The binder covered a patch of strands and loops, with a little helix at its edge, on a phage gp6-like head-tail connector family protein from Rickettsia bellii. The patch offered hydrophobic side chains, exposed backbone and several charged groups.

Target sequence: MILGLIDAAITAAENFTKLNFISKQIKFVCNIYGKREFLLKYNPVLRILKVTKKFKDQENEITLDDYVIDQNILALTKSLNNEELTVEYISGYDKDNIPHAIKHGIMLHIAEMYDRQAQNCVGLSKEVKNLYLPYRNIRM

Starting nanobody: QVQLVESGGGLVQAGGSLRLSCAASGFTVSDYNMAWYRQAPGKEREWVAAINFITGSTKYADSVKGRFTISRDNAKNTVYLQMNSLKPEDTAVYYCYVYVLGNYWGQGTQVTVSA

Computed backbone of the complex, before any changes:
């Protein structure tokens, strides 16, 4: 079934690159305790939806001047003595942002699997791997 | 490629109005939170206004509340900053900002408010 091949090719690309290509909404919650840098585990960070701080039962949205995002690290511009930081974000790509090399690799991988009888023995070809290598996220 | 181009700055007398435009390309403005910042000579950049793409809610720095309005035109892929009741302390270079897989800033547009 062609839909099954599409899903398998996307999953293989995500596993190889350690990136989400299908967008997901993520809610990241952690305690601040004097820290200024926070790792956002799901990559890439497409967009920030909302960042809030909570002290006791009082929750306030922090402004864009209070933090920066560098790759997958959220860095506070000031020390905050709040108990809890919440970051809501989208990890992945919109259709207009997906790199052409990733799209081509997915299509090529689908074609390679379609030309074979058993999908469970299909690894990534050298050609597909070469398309994905520049996007590989080996670190967090 | 993500690009932001500000326009609409200029010289205006105190009490006057200007509308800044931020023409966006490489992404759809209705899908991303966007903001305006400003930087006066010799001062640090400061946040001015933001719009949340999901809720449509707007937020403003205290210094501009009631005078400035952020809005967008999705058909033109453009974000606006309407600035009313301008004061000499509003004199600055104004920058448009978005996060789309990275931080992006426009080149800025100068606003000068004379007494």

All structures were computed, so every effect on binding is a prediction rather than a measurement. Numbering runs sequentially along each chain, not by an antibody scheme. Residues belong to the binder unless marked as the target's, and each mutant was built from and compared with the best design so far.

The first mutant combined Asn33Ser in CDR1 with Tyr99Pro in CDR3 and was predicted to be a far weaker binder. Asn33 had hydrogen-bonded to the backbone of target Ile48, while Tyr99 had rested against target Val45 and Ile69 and bonded to the target Gln71 backbone. No reliable complex emerged, perhaps because serine is shorter and proline lacks both the aromatic ring and the hydroxyl.

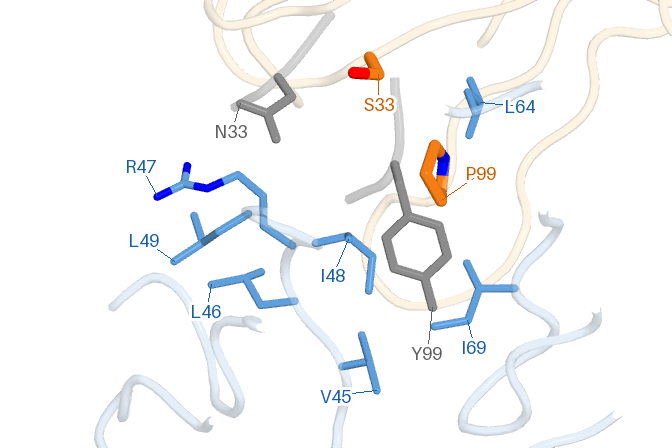
Tyr99Pro and Asn33Ser near target Val45, Ile48 and Ile69, with old side chains gray, new ones orange and target residues blue. In every panel, a dashed line is a polar contact in that particular model; the discussion ignores those that don't recur across predictions.

The short version for Ile54Leu (CDR2) with Tyr99Gln and Val100Asn (CDR3): likely much worse binding. Ile54 had leaned on target Leu49, and Val100 had only grazed target Leu46. The mutant's placement was uncertain, but a polar glutamine seemed a poor match for the hydrophobic surface under Tyr99.

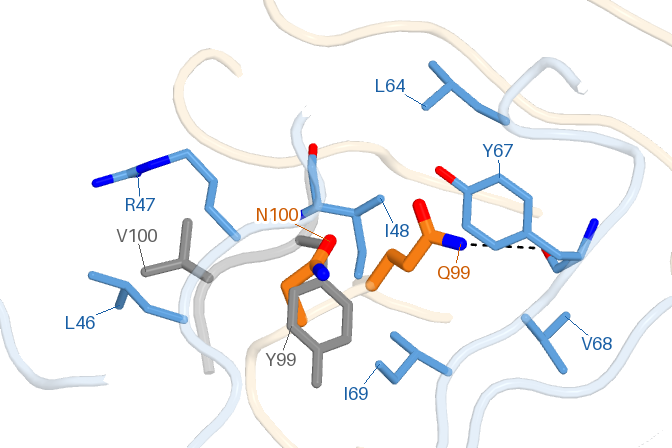
Tyr99Gln and Val100Asn near target Leu46 and Ile69.

I read Gly26Ser (CDR1) with Leu101Tyr (CDR3) as a predicted loss for binding. Gly26 had been peripheral, whereas Leu101 had nestled among target Pro44, Leu46, Tyr93 and Asn97, pairing its backbone with that of target Leu46. Tyrosine may have been too large there, though the model gave no dependable arrangement to inspect.

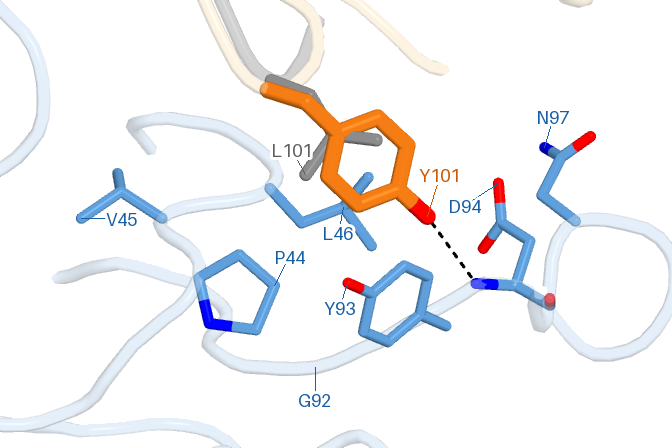
Leu101Tyr near target Pro44, Leu46, Tyr93 and Asn97.

With Tyr32Pro (CDR1) and Tyr99Phe, the binder was expected to hold the target about as before, and the starting design was retained. Pro32 stayed against target Arg47 but lost the hydrogen bond to target Asp94. Phe99 gave up the bond to target Gln71 while touching target Val45, Leu46, Arg47 and Ile69. This suggested that the ring at 99 mattered more than its hydroxyl.

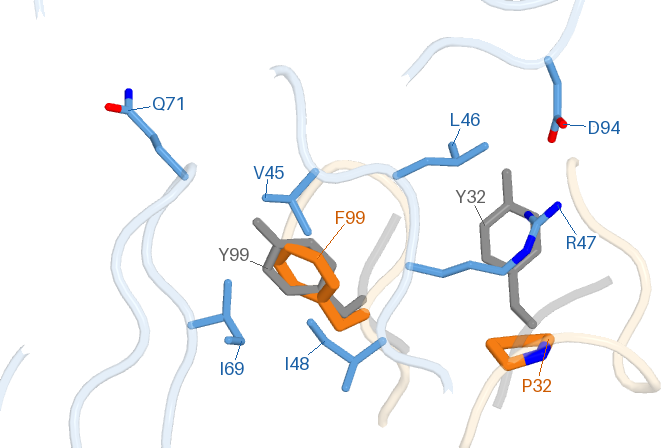
Tyr99Phe and Tyr32Pro near target Val45, Arg47, Ile69 and Asp94.

The mutant carrying Asp31Trp (CDR1), Ala50Gln (CDR2) and Leu101Asn was predicted to be a far stronger binder and became the best design so far. Asp31 had hardly reached target Arg47; Trp31 lay against it and added a hydrogen bond through its own backbone. Ala50 had simply touched target Leu64, whereas the longer Gln50 bonded to that residue's backbone and met target Thr63. Asn101 kept the backbone pairing but lost target Tyr93 and Asn97. Elsewhere, Tyr32 gained a bond to target Arg47, and framework Trp47 reached target Leu64. The new contacts at 31 and 50 plausibly drove the gain, but neither was isolated.

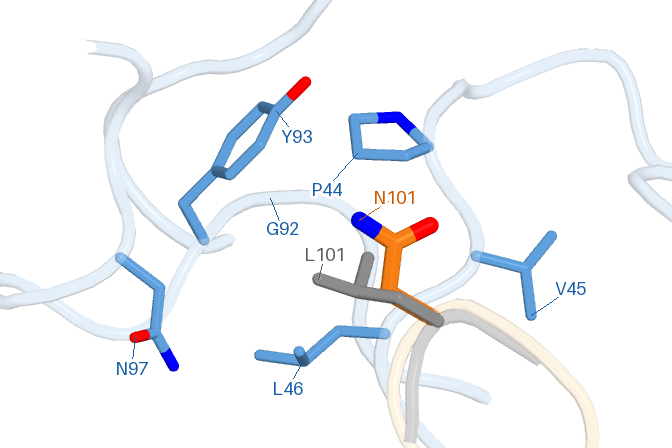
Leu101Asn near target Pro44, Leu46 and Tyr93.

For Asn33Val, Gln50Tyr and Tyr99Met, the forecast was much worse binding. Val33 only brushed target Ile48 and Leu64, Tyr50 merely rested on target Leu64, and Met99 retained contact with target Val45 and Ile69. All three positions lost their hydrogen bonds to the target backbone, and hydrophobic contact apparently did not compensate.

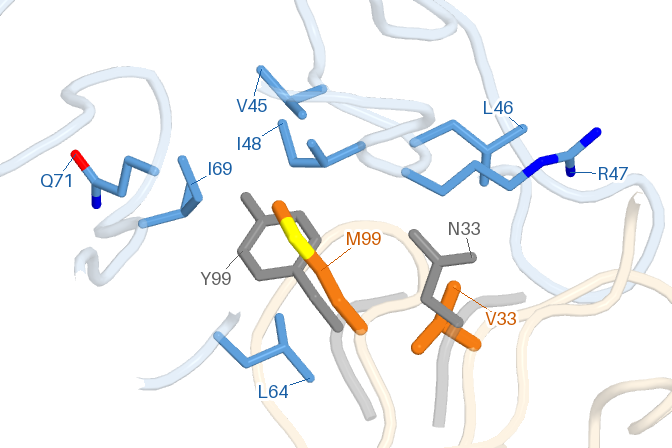
Tyr99Met and Asn33Val near target Val45, Ile48 and Ile69.

I took Tyr32Asp, Asn33Trp and Tyr99Ala to be a large predicted loss. They removed the tyrosine bonded to target Arg47 and Asp94, put a bulky ring in place of the amide beside target Ile48, and cut position 99 to a methyl group. With no trustworthy complex, their effects could not be separated.

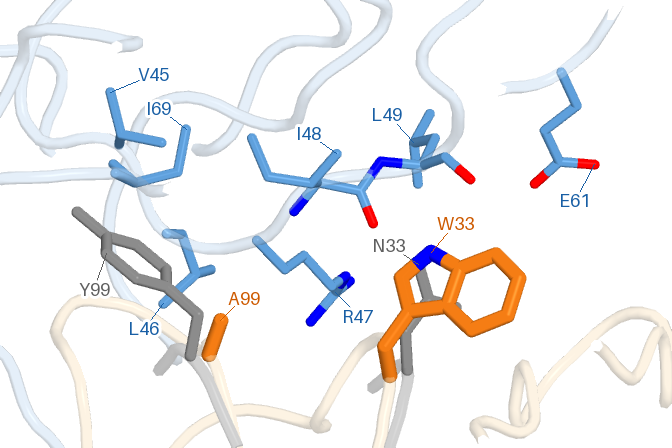
Tyr99Ala and Asn33Trp laid onto the earlier design's pose, near target Val45, Ile48 and Ile69.

Once Asn52Tyr and Phe53Trp (CDR2) were combined with Asn101Tyr, the binder was expected to bind far more loosely. Asn52 had bonded to the backbone of target Leu49, and Phe53 had lain against target Arg47 and Leu49. The mutant found no settled position. Every substitution added bulk, so crowding was plausible, as with the earlier tyrosine at 101.

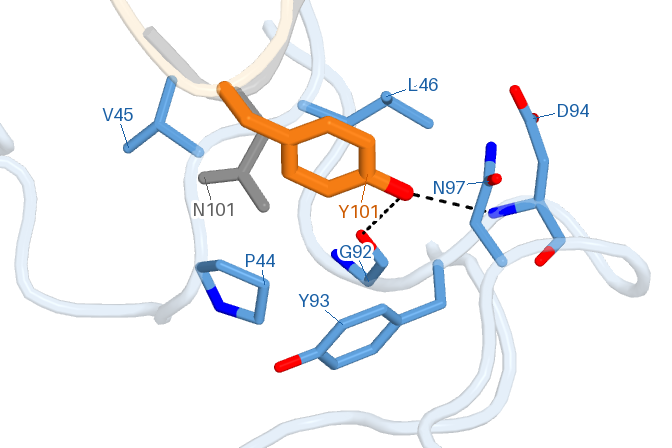
Asn101Tyr near target Pro44, Leu46 and Tyr93.

The Ala35Met (CDR1) and Gln50Asn mutant was modelled as the weaker binder. Met35 made fuller contact with target Leu64 than alanine had. Asn50, one carbon shorter than glutamine, still touched that leucine but missed its backbone and target Thr63. Trp47 also lost both of those target residues, and Asn52 lost its bond to target Leu49. Reach at 50 may have mattered, or methionine may have displaced its neighbours.

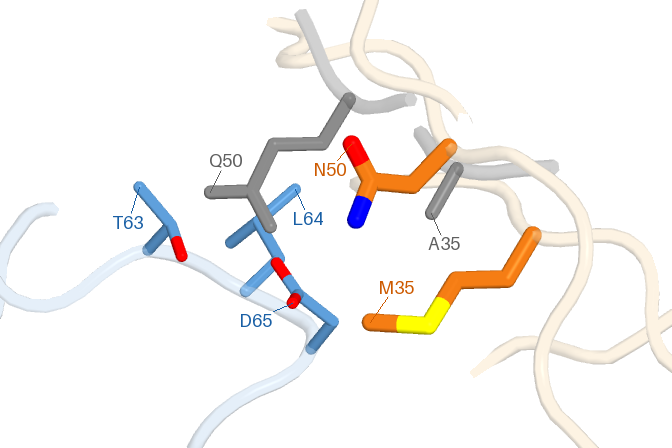
Gln50Asn and Ala35Met near target Thr63, Leu64 and Asp65.

In short, Phe53Leu, Ile54Arg and Asn103Gly (CDR3) meant likely much worse binding. The first two altered the cover over target Leu49, and the third removed the side chain that had bonded to the target Ile69 backbone. That lost anchor could have contributed, but the complex was too uncertain to tell.

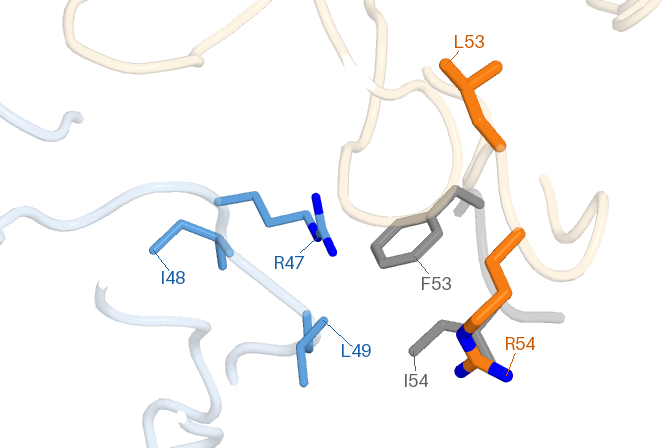
Phe53Leu and Ile54Arg laid onto the earlier design's pose, near target Arg47 and Leu49.

As I saw it, Gln50His with Tyr99Ile was a large loss in predicted binding. No convincing docking was obtained. Histidine may not have reproduced glutamine's bond to target Leu64, and branched isoleucine may have fitted poorly where a flat ring had spanned target Val45, Leu46 and Ile69.

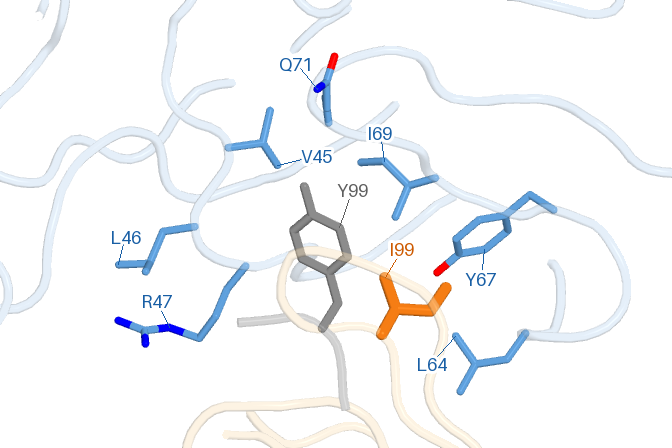
Tyr99Ile near target Val45, Leu46 and Ile69.

With Phe53Arg and Ile54Gly, the binder was predicted to bind more tightly, and this became the best design so far. Arg53 gave up phenylalanine's contact with target Arg47 but stayed against target Leu49 and bonded to its backbone, while Asn52 lost its own bond there. Gly54 made no lasting contact. Arginine's long stem and polar tip may have suited this exposed strand, or glycine may have eased the loop's shape.

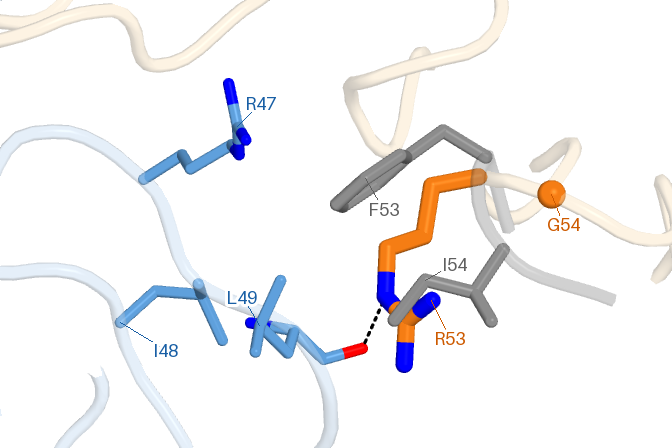
Phe53Arg and Ile54Gly near target Arg47, Ile48 and Leu49.

The Tyr32Phe and Tyr99His mutant came out as a far weaker predicted binder, with no well-defined complex. Phenylalanine lacked the hydroxyl available to target Arg47 and Asp94. Since proline at 32 had been tolerated alongside Phe99, I suspected the smaller, more polar histidine ring over target Val45 and Ile69.

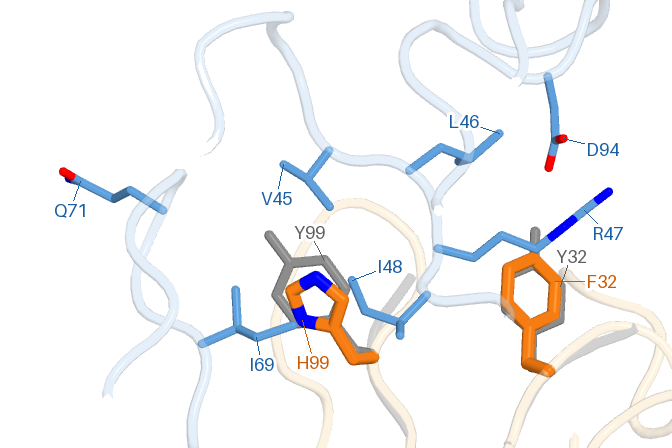
Tyr99His and Tyr32Phe laid onto the earlier design's pose, near target Val45, Arg47, Ile69 and Asp94.

The short version for Asn33His with Tyr99Glu: likely far worse binding. The model could not place this mutant with any assurance. Histidine may have disturbed the bond to target Ile48, and glutamate would have brought a charge onto the hydrophobic surface around target Ile69.

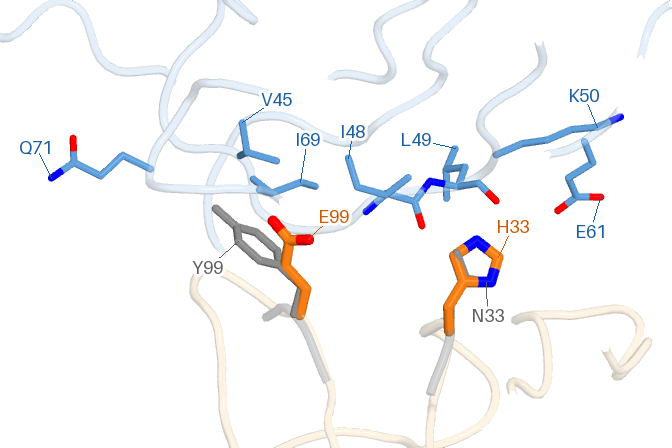
Tyr99Glu and Asn33His near target Val45, Ile48 and Ile69.

I counted Arg53Tyr with Tyr99Leu as a large predicted loss. Tyr53 touched target Leu49 without bonding to its backbone. The binder shifted, and Leu99 sat against target Leu64, Tyr67 and Ile69, away from target Val45, Leu46 and Gln71. Asn103 lost its bond to target Ile69, and Trp47 left target Leu64. Hydrophobicity alone at 99 seemed insufficient to hold the original orientation.

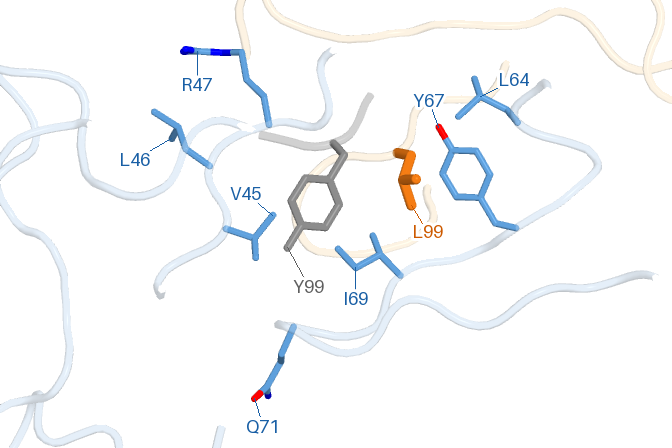
Tyr99Leu near target Val45, Leu64, Tyr67 and Ile69.

Once Tyr32Trp, Ala35Thr and Arg53Trp were introduced, the binder was expected to bind much more loosely. Large rings replaced the side chains bonded to target Arg47, Asp94 and Leu49, and a branched residue appeared beside target Leu64. Crowding or lost hydrogen bonds could have been responsible, but no credible complex was available to check.

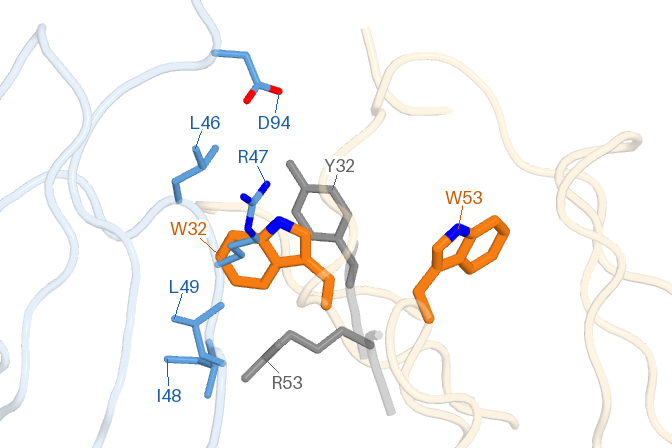
Tyr32Trp and Arg53Trp laid onto the earlier design's pose, near target Arg47, Leu49 and Asp94.

The mutant with Tyr32Asp and Asn101Leu was predicted to be the stronger binder and was carried forward. Asp32 traded tyrosine's hydrogen bonds for a salt bridge with target Arg47. The restored Leu101 kept the backbone pairing with target Leu46 and regained target Pro44 and Tyr93, although Arg53 lost its bond to target Leu49. Either charge pairing or better hydrophobic fit could explain the gain. The earlier loss involving Tyr32Asp therefore probably owed more to the accompanying substitutions at 33 and 99.

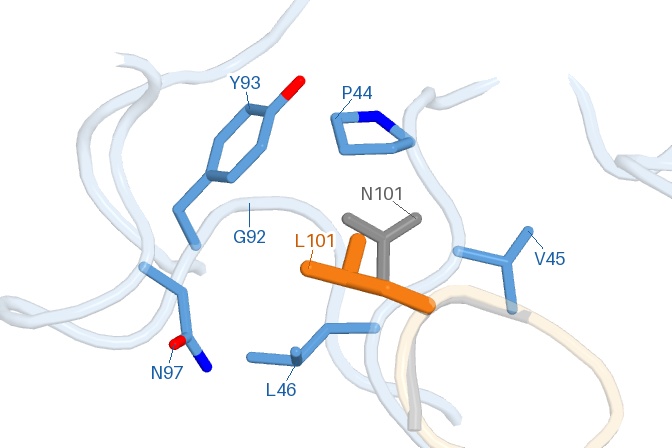
Asn101Leu near target Pro44, Leu46 and Tyr93.

This was the best design overall, predicted to bind far better than the start through a confidently modelled interface. It retained Asp31Trp, Tyr32Asp, Ala50Gln, Phe53Arg and Ile54Gly.

Final nanobody: QVQLVESGGGLVQAGGSLRLSCAASGFTVSWDNMAWYRQAPGKEREWVAQINRGTGSTKYADSVKGRFTISRDNAKNTVYLQMNSLKPEDTAVYYCYVYVLGNYWGQGTQVTVSA

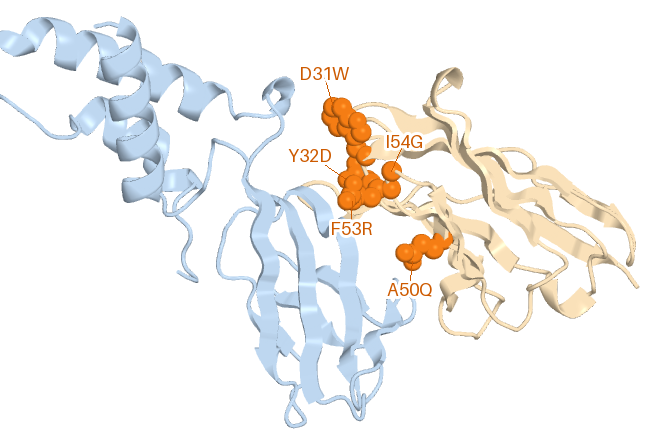
The whole final complex, with the target pale blue, the binder pale orange and side chains that differ from the start as orange spheres.

The predictions favored a binder that combined hydrophobic cover with hydrogen bonds to the target's exposed backbone. In CDR3, that meant tyrosine or possibly phenylalanine at 99 over target Val45, Leu46 and Ile69, and leucine at 101 against target Pro44, Leu46 and Tyr93. Target Arg47 was well served by tryptophan at 31 and aspartate at 32. Around target Thr63 and Leu64, the favored arrangement was glutamine at 50, supported by framework Tyr37 and Trp47. Arginine at 53 beside glycine at 54 suited target Leu49, and asparagines at 33 and 103 bonded to the backbones of target Ile48 and Ile69.

The predictions argued against anything but a six-membered aromatic ring at 99, tyrosine at 101, tryptophan or tyrosine at 53, and exchanging Gln50 for asparagine, histidine or tyrosine. Replacing Asn33 also fared badly, though always alongside a change at 99. Because every mutant carried several substitutions, these preferences remain inferences from combinations.